# Nanobody variants against a SnoaL-like domain-containing protein

The starting design is a 124-residue nanobody that sits mainly across the β-strands of its target, a SnoaL-like domain-containing protein from Hyphomicrobiales.

Target sequence: MPAQVSEAEKARIERAIQAAVSGSWKEFAELTDEPFPNDASMREQFGDTSSRLQQADGNWEMTSGLGIVPDGSARLITVLIKAPPTVDIVLTLHSTSDRDDSTISIWTFFQQVNWGD

Starting design: EVQLLESGGGEVQPGGSLRLSCAASGFYSFLDYLSWYRQAPGKQREWVSTIYGGVHTFYAESVKGRFTISRDNAKNTLYLQMSSLRAEDTAVYYCAKSGFLDVDFDNEDDVEYWGQGTLVTVKP

Backbone model:
């Protein structure tokens, strides 16, 4: 059976998206268990992406996927959000386990240009 | 259509180095895992290394510290720099592309596209 995103990981995703819908950098920055390598860069990514989510006003679709390192040491959760009029929005989380005590960190939150034009 | 074309395999002495390349085309790379797998004679194909987003790298325990995966986005080319090679590294090495949905690196059925493979032989 394919592995699934854990309840803790799902909760972190929902809280991160809610912080972005609210425009709250403070709430978003508190959701990463390890510091951002570059706070200013992440804050810019957040600002741009948050604005696009607010503009969409709930009119988006989400798909998530999970990459698993076989020894269980790392889980990479990728959330693709399709929010008109934007292209794709990508949220990436790094998680150390599928348990409630996982260390869950936000790695990316940016907009990506679609194929085909 | 996705195309993956490996090169750089060959024979090498123990302790030697090789750099494998995989020229990739037909896809937009930021949403996908790019990986190397290998298959030794008589064994099942096993995961070696994965890169996501051009910067996030993962390695099988057996190759950590000896192999480095990287990607040149401008050339859309995936690399595997192998060093300190051992006899047990002898295998056909495959470039692979998976999407981001529910991918278990140990499960080769999650791979969407495979290259044809390139042979690496480390002499005993």

Numbering runs sequentially along each chain and follows no antibody scheme. The binder's CDR1 meets target L76, V90, F110 and W115, while CDR2 reaches target T78, T92 and W107. CDR3 forms backbone hydrogen bonds with target L66 and I68 and lies against the target loop at P70.

All structures and outcomes here are computed predictions, not laboratory measurements. Each variant makes one substitution in the binder and is compared with the current lead, initially the starting design.

1. Binder Y33, in CDR1, rests against target G67 and L76. What does Y33L do?

Result: The predicted effect is negative, and Y33 stays. The variant cannot be placed on the target with confidence, so its contacts are unknown. Leucine may be a poor stand-in for a broad, flat ring over the target's glycine.

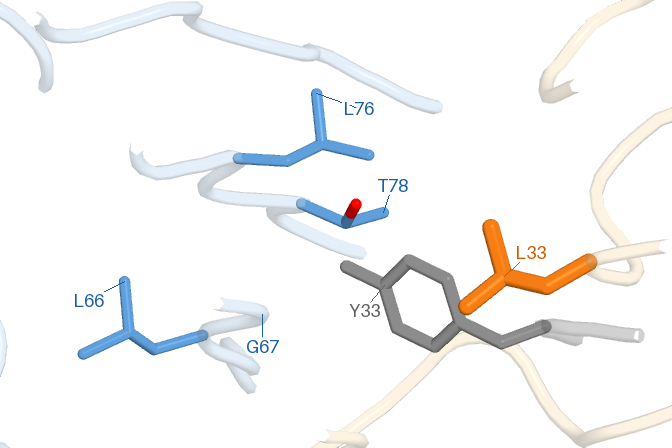
Y33L with target L66, G67, L76 and T78, showing the old side chain in gray, the new one in orange and target residues in blue. In every panel, a dashed line is a polar contact in that particular model; a bond that most other predictions lack is treated as absent in the text.

2. Binder Y28, also in CDR1, lies against target W115. How does Y28H compare?

Result: The predicted effect is about neutral, and the current lead is kept. Histidine only grazes target N114, W115 and G116, which suggests that close packing by the tyrosine contributes little in this design.

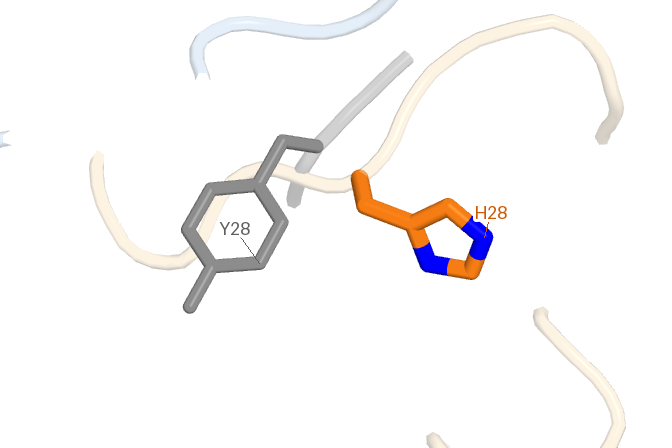
Y28H, with the old binder overlaid on the new pose and no target residue near enough to draw.

3. In CDR3, binder D102 makes only light contact with target A3, G65 and L66. What follows from D102W?

Result: D102 is retained, because the predicted effect is negative. No reliable model of the complex emerges. One possibility is that tryptophan is too bulky for a spot where CDR3 approaches the target strand.

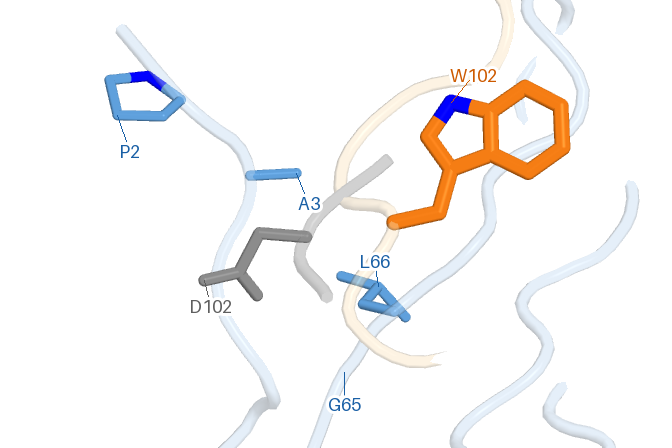
D102W with target P2, A3, G65 and L66.

4. Binder L101, in CDR3, contacts target T63. What happens with L101G?

Result: The predicted effect is positive, and this variant becomes the current lead. Glycine brushes target G65 and L66, and binder L31 gains a contact with target T78. Removing the side chain may give the loop the room or backbone freedom to settle against the strand.

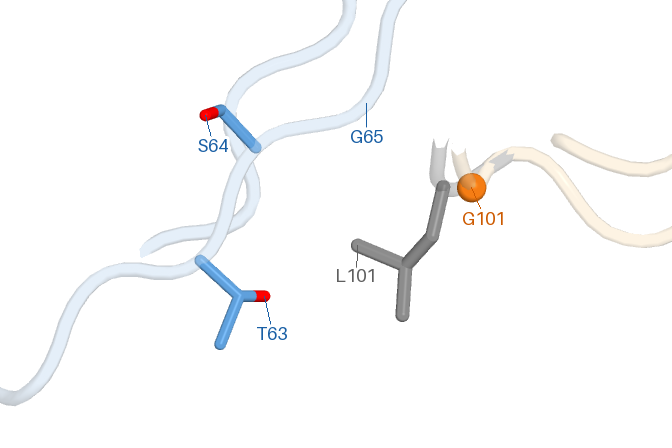
L101G with target T63, S64 and G65.

5. The neighboring binder residue, F100, covers target S64, G65, T78 and L80. How does F100S fare?

Result: This substitution has a negative predicted effect and is dropped. Serine keeps only faint contact with target G65 and T78. A small polar group probably cannot replace the ring's coverage of this partly hydrophobic patch.

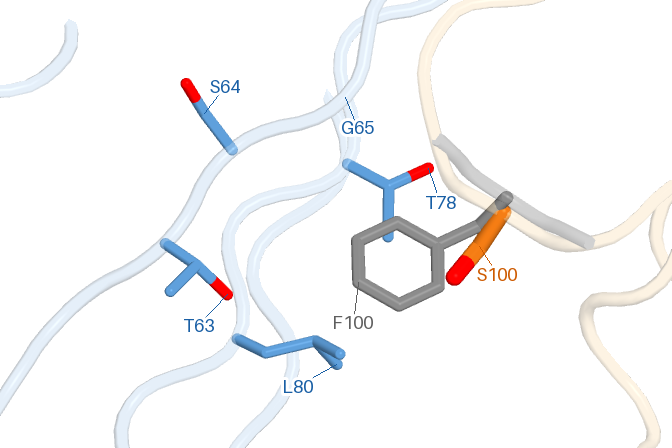
F100S with target T63, S64, G65, T78 and L80.

6. Binder F30, in CDR1, leans on target F110. What is the effect of F30I?

Result: Little change is predicted, and F30 remains. Isoleucine makes no consistent target contact, so the contact between the two phenylalanines appears dispensable at this stage.

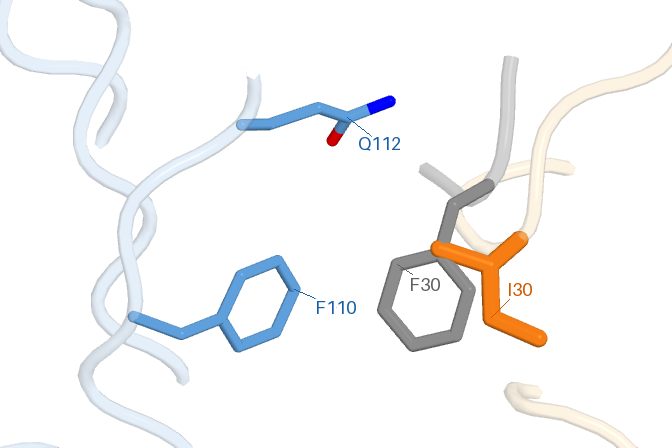
F30I with target F110 and Q112.

7. In CDR2, binder H56 sits against target W107. What does H56Y bring?

Result: The predicted effect is positive, and H56Y is carried forward. Tyrosine keeps the contact with target W107 and adds a hydrogen bond to its backbone, which plausibly explains the gain. Meanwhile, binder Y52 trades its hydrogen bond to target T78 for packing, and binder L31 loses contact with that threonine.

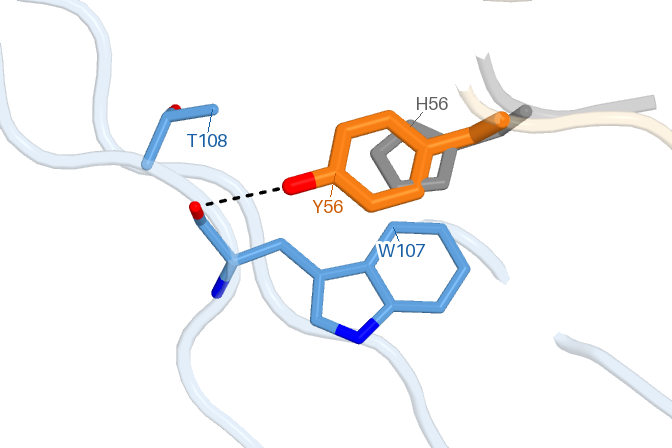
H56Y with target W107 and T108.

8. Binder Y52, in CDR2, now touches target L76, T78 and T92 and hydrogen-bonds to the last of these. How does Y52F compare?

Result: Its predicted effect is negative, so Y52 stays. Phenylalanine still touches target T92 but loses the hydrogen bond and the other contacts. The hydroxyl probably both supplies a polar partner for the threonine and helps position the ring.

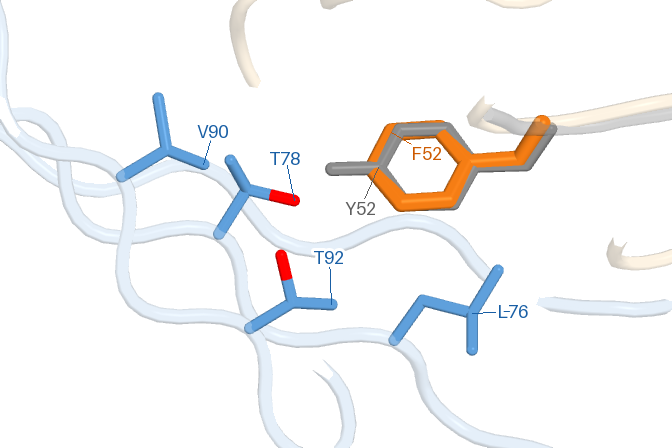
Y52F with target L76, T78, V90 and T92.

9. Binder V103, in CDR3, pairs its backbone with those of target L66 and I68. What happens with V103Y?

Result: A positive predicted effect makes this variant the current lead. The backbone hydrogen bonds persist, and binder F58 loses contact with target A74. These contacts do not explain the gain.

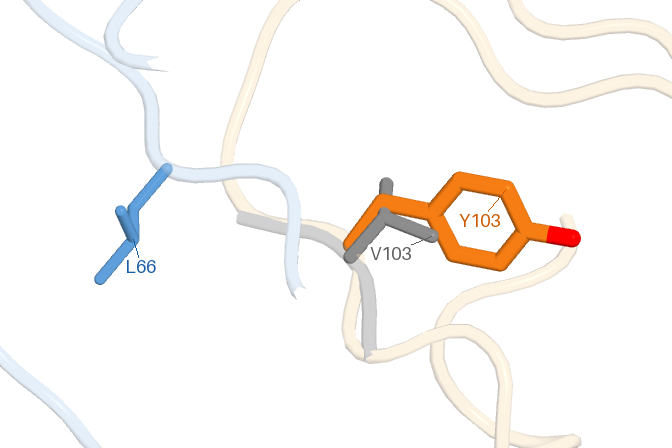
V103Y with target L66.

10. Binder G101, in CDR3, lies just within reach of target G65 and L66. What does G101E do?

Result: The predicted effect is strongly negative, and G101 is kept. Glutamate makes the same light contacts, but binder F30 loses contact with target V90 and T108, and binder Y52 switches from packing against target T78 to hydrogen bonding with it. Since leucine also ranks below glycine, this position probably needs smallness or flexibility, and a charge may add a further cost.

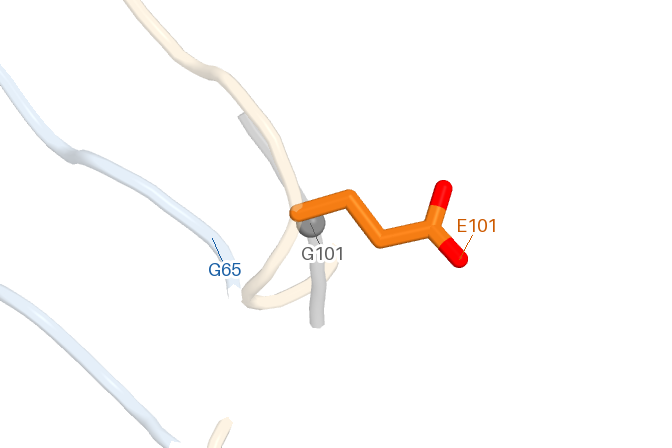
G101E with target G65.

11. Farther along CDR3, binder D106 rests on target P70. How does D106Y fare?

Result: The variant is set aside, with a large negative predicted effect. Its placement is too uncertain to assign contacts. The ring may crowd the target loop, or the aspartate may help shape CDR3.

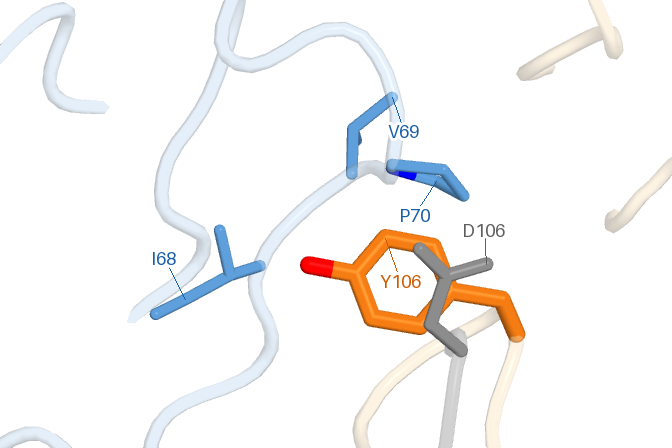
D106Y with target I68, V69 and P70.

12. Binder S29, in CDR1, only skims target Q112 and W115. What follows from S29L?

Result: The predicted effect is roughly neutral, and S29 stays. Leucine finds no stable partner. Binder Y28 gains contact with target W115, binder L31 shifts from target L80 to F110, and binder F100 gains a backbone hydrogen bond to target T78. Binder F30 loses target V90 and T108, so the gains and losses may cancel.

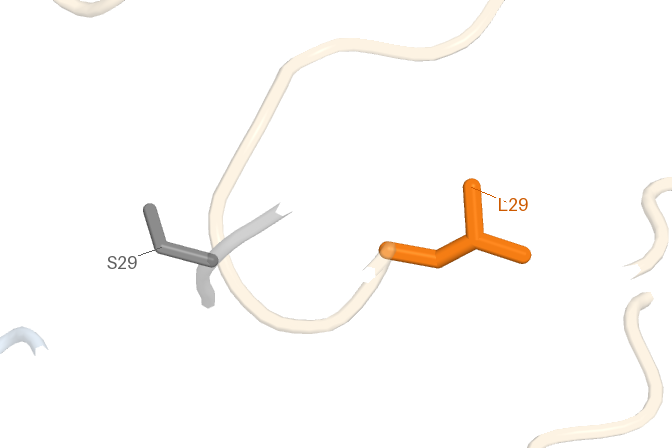
S29L, with the old binder overlaid on the new pose and no target residue near enough to draw.

13. Binder L31, in CDR1, contacts target L80 and V90. What is the effect of L31P?

Result: The predicted effect is positive, and L31P joins the current lead. Proline sits against target V90 and F110. Binder Y28 gains packing and a backbone hydrogen bond with target W115, and binder S29 meets target Q112. Binder F30 gives up target V90 and T108, and binder F100 gives up target T63. Proline's restricted backbone may hold CDR1 in a shape that suits the strand around target W115.

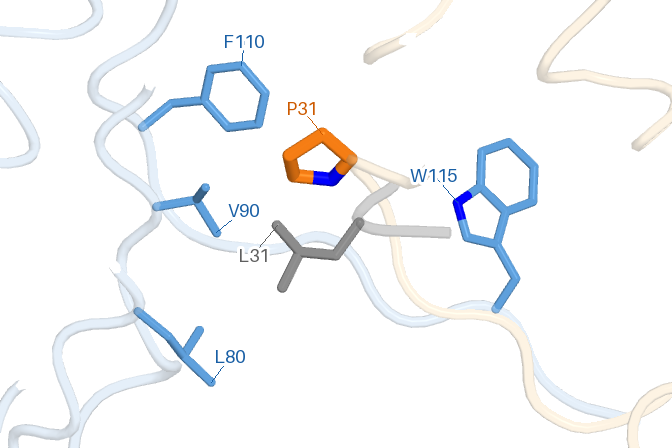
L31P with target L80, V90, F110 and W115.

14. Binder F27, in CDR1, lies against target N114. How does F27Y compare?

Result: Here the predicted effect is negative, and F27 remains. Tyrosine keeps the contact and adds a hydrogen bond to target N114, so the contacts do not account for the decline. A new hydrogen bond does not always repay the cost of taking polar groups out of water.

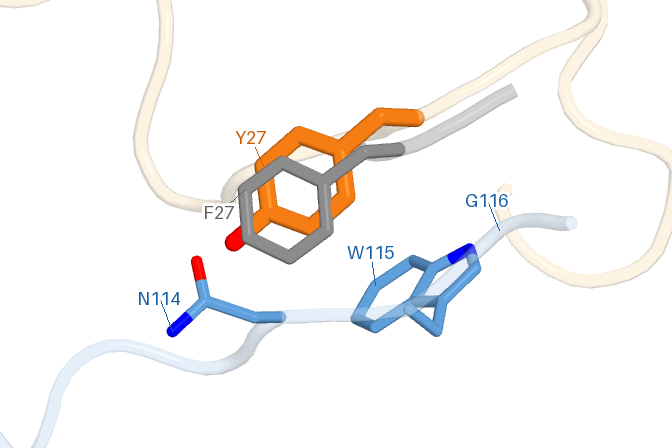
F27Y with target N114, W115 and G116.

15. In the current lead, binder Y33 of CDR1 contacts target L76. What happens with Y33T?

Result: The predicted effect is strongly negative, so Y33 is retained. Threonine has no lasting target contact, and binder S29, Y52 and F58 lose contact with target Q112, T78 and L76, respectively. New contacts from binder Y56 to target P37 and from binder Y103 to target G65 and L66 do not compensate. With leucine also disfavored, the position seems to need a large aromatic side chain.

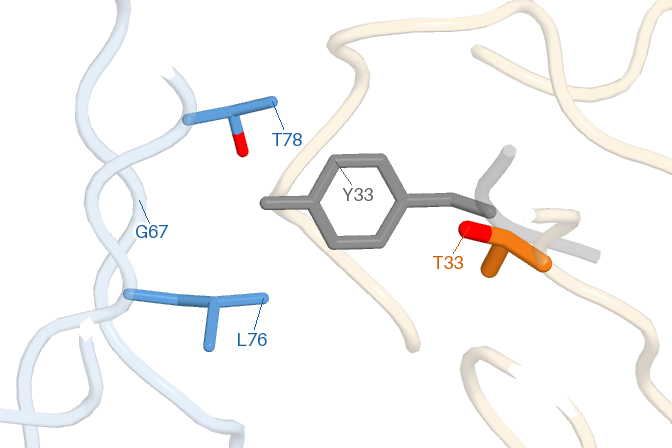
Y33T with target G67, L76 and T78.

16. Binder Y103, in CDR3, shares backbone hydrogen bonds with target L66 and I68. What does Y103V do now that binder P31 is present?

Result: The reversal has a negative predicted effect, and Y103 stays. Valine keeps the backbone pairing, but CDR1 contacts change. Binder Y28 loses its packing and hydrogen bond with target W115 and meets target Q112 and N114 instead. Binder A24 reaches target W115, and binder S29 loses target Q112. Tyrosine is favored in both backgrounds, perhaps through an indirect influence on how the binder sits.

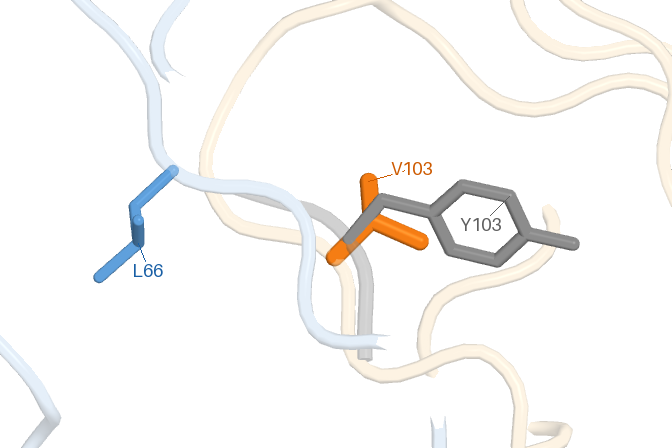
Y103V with target L66.

The best design overall is variant 13, which carries L31P, H56Y, L101G and V103Y. It ranks far above the starting design, and its interface is predicted with confidence.

Final design: EVQLLESGGGEVQPGGSLRLSCAASGFYSFPDYLSWYRQAPGKQREWVSTIYGGVYTFYAESVKGRFTISRDNAKNTLYLQMSSLRAEDTAVYYCAKSGFGDYDFDNEDDVEYWGQGTLVTVKP

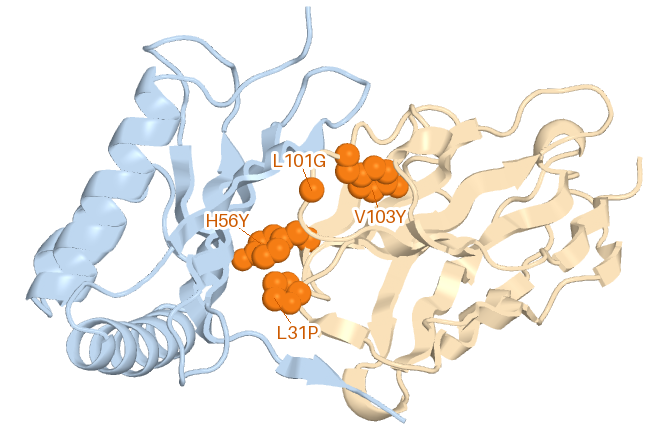
The final complex, with the target in pale blue, the binder in pale orange and side chains that differ from the start as orange spheres.

For this target, the predictions favor a binder that covers the strands with aromatic side chains. Binder Y33 lies on target L76, and binder F100 covers target T78, L80 and V90. Tyrosine is preferred at binder positions 52 and 56, where it combines packing with hydrogen bonds to target T92 and the backbone of target W107. Binder W47, F58 and F105 add contacts around target V69 and P70, and binder K64 forms a salt bridge with target D71, though no variant tests these positions.

Backbone pairing also carries the modelled interface. Binder Y103 and F105 bond with the target strand containing L66 and I68, while binder Y28 and F30 bond with target W115 and V113. Around these pairings, the predictions favor glycine at binder position 101, tyrosine over valine at 103, and proline over leucine at 31. Binder positions 28, 29 and 30 tolerate the substitutions tried, all before P31 is in place.

The predictions argue against shrinking binder Y33 or F100, removing the hydroxyl of binder Y52, or adding one to binder F27. In CDR3, they disfavor leucine and especially glutamate at 101, and the bulky aromatics tried in place of D102 and D106.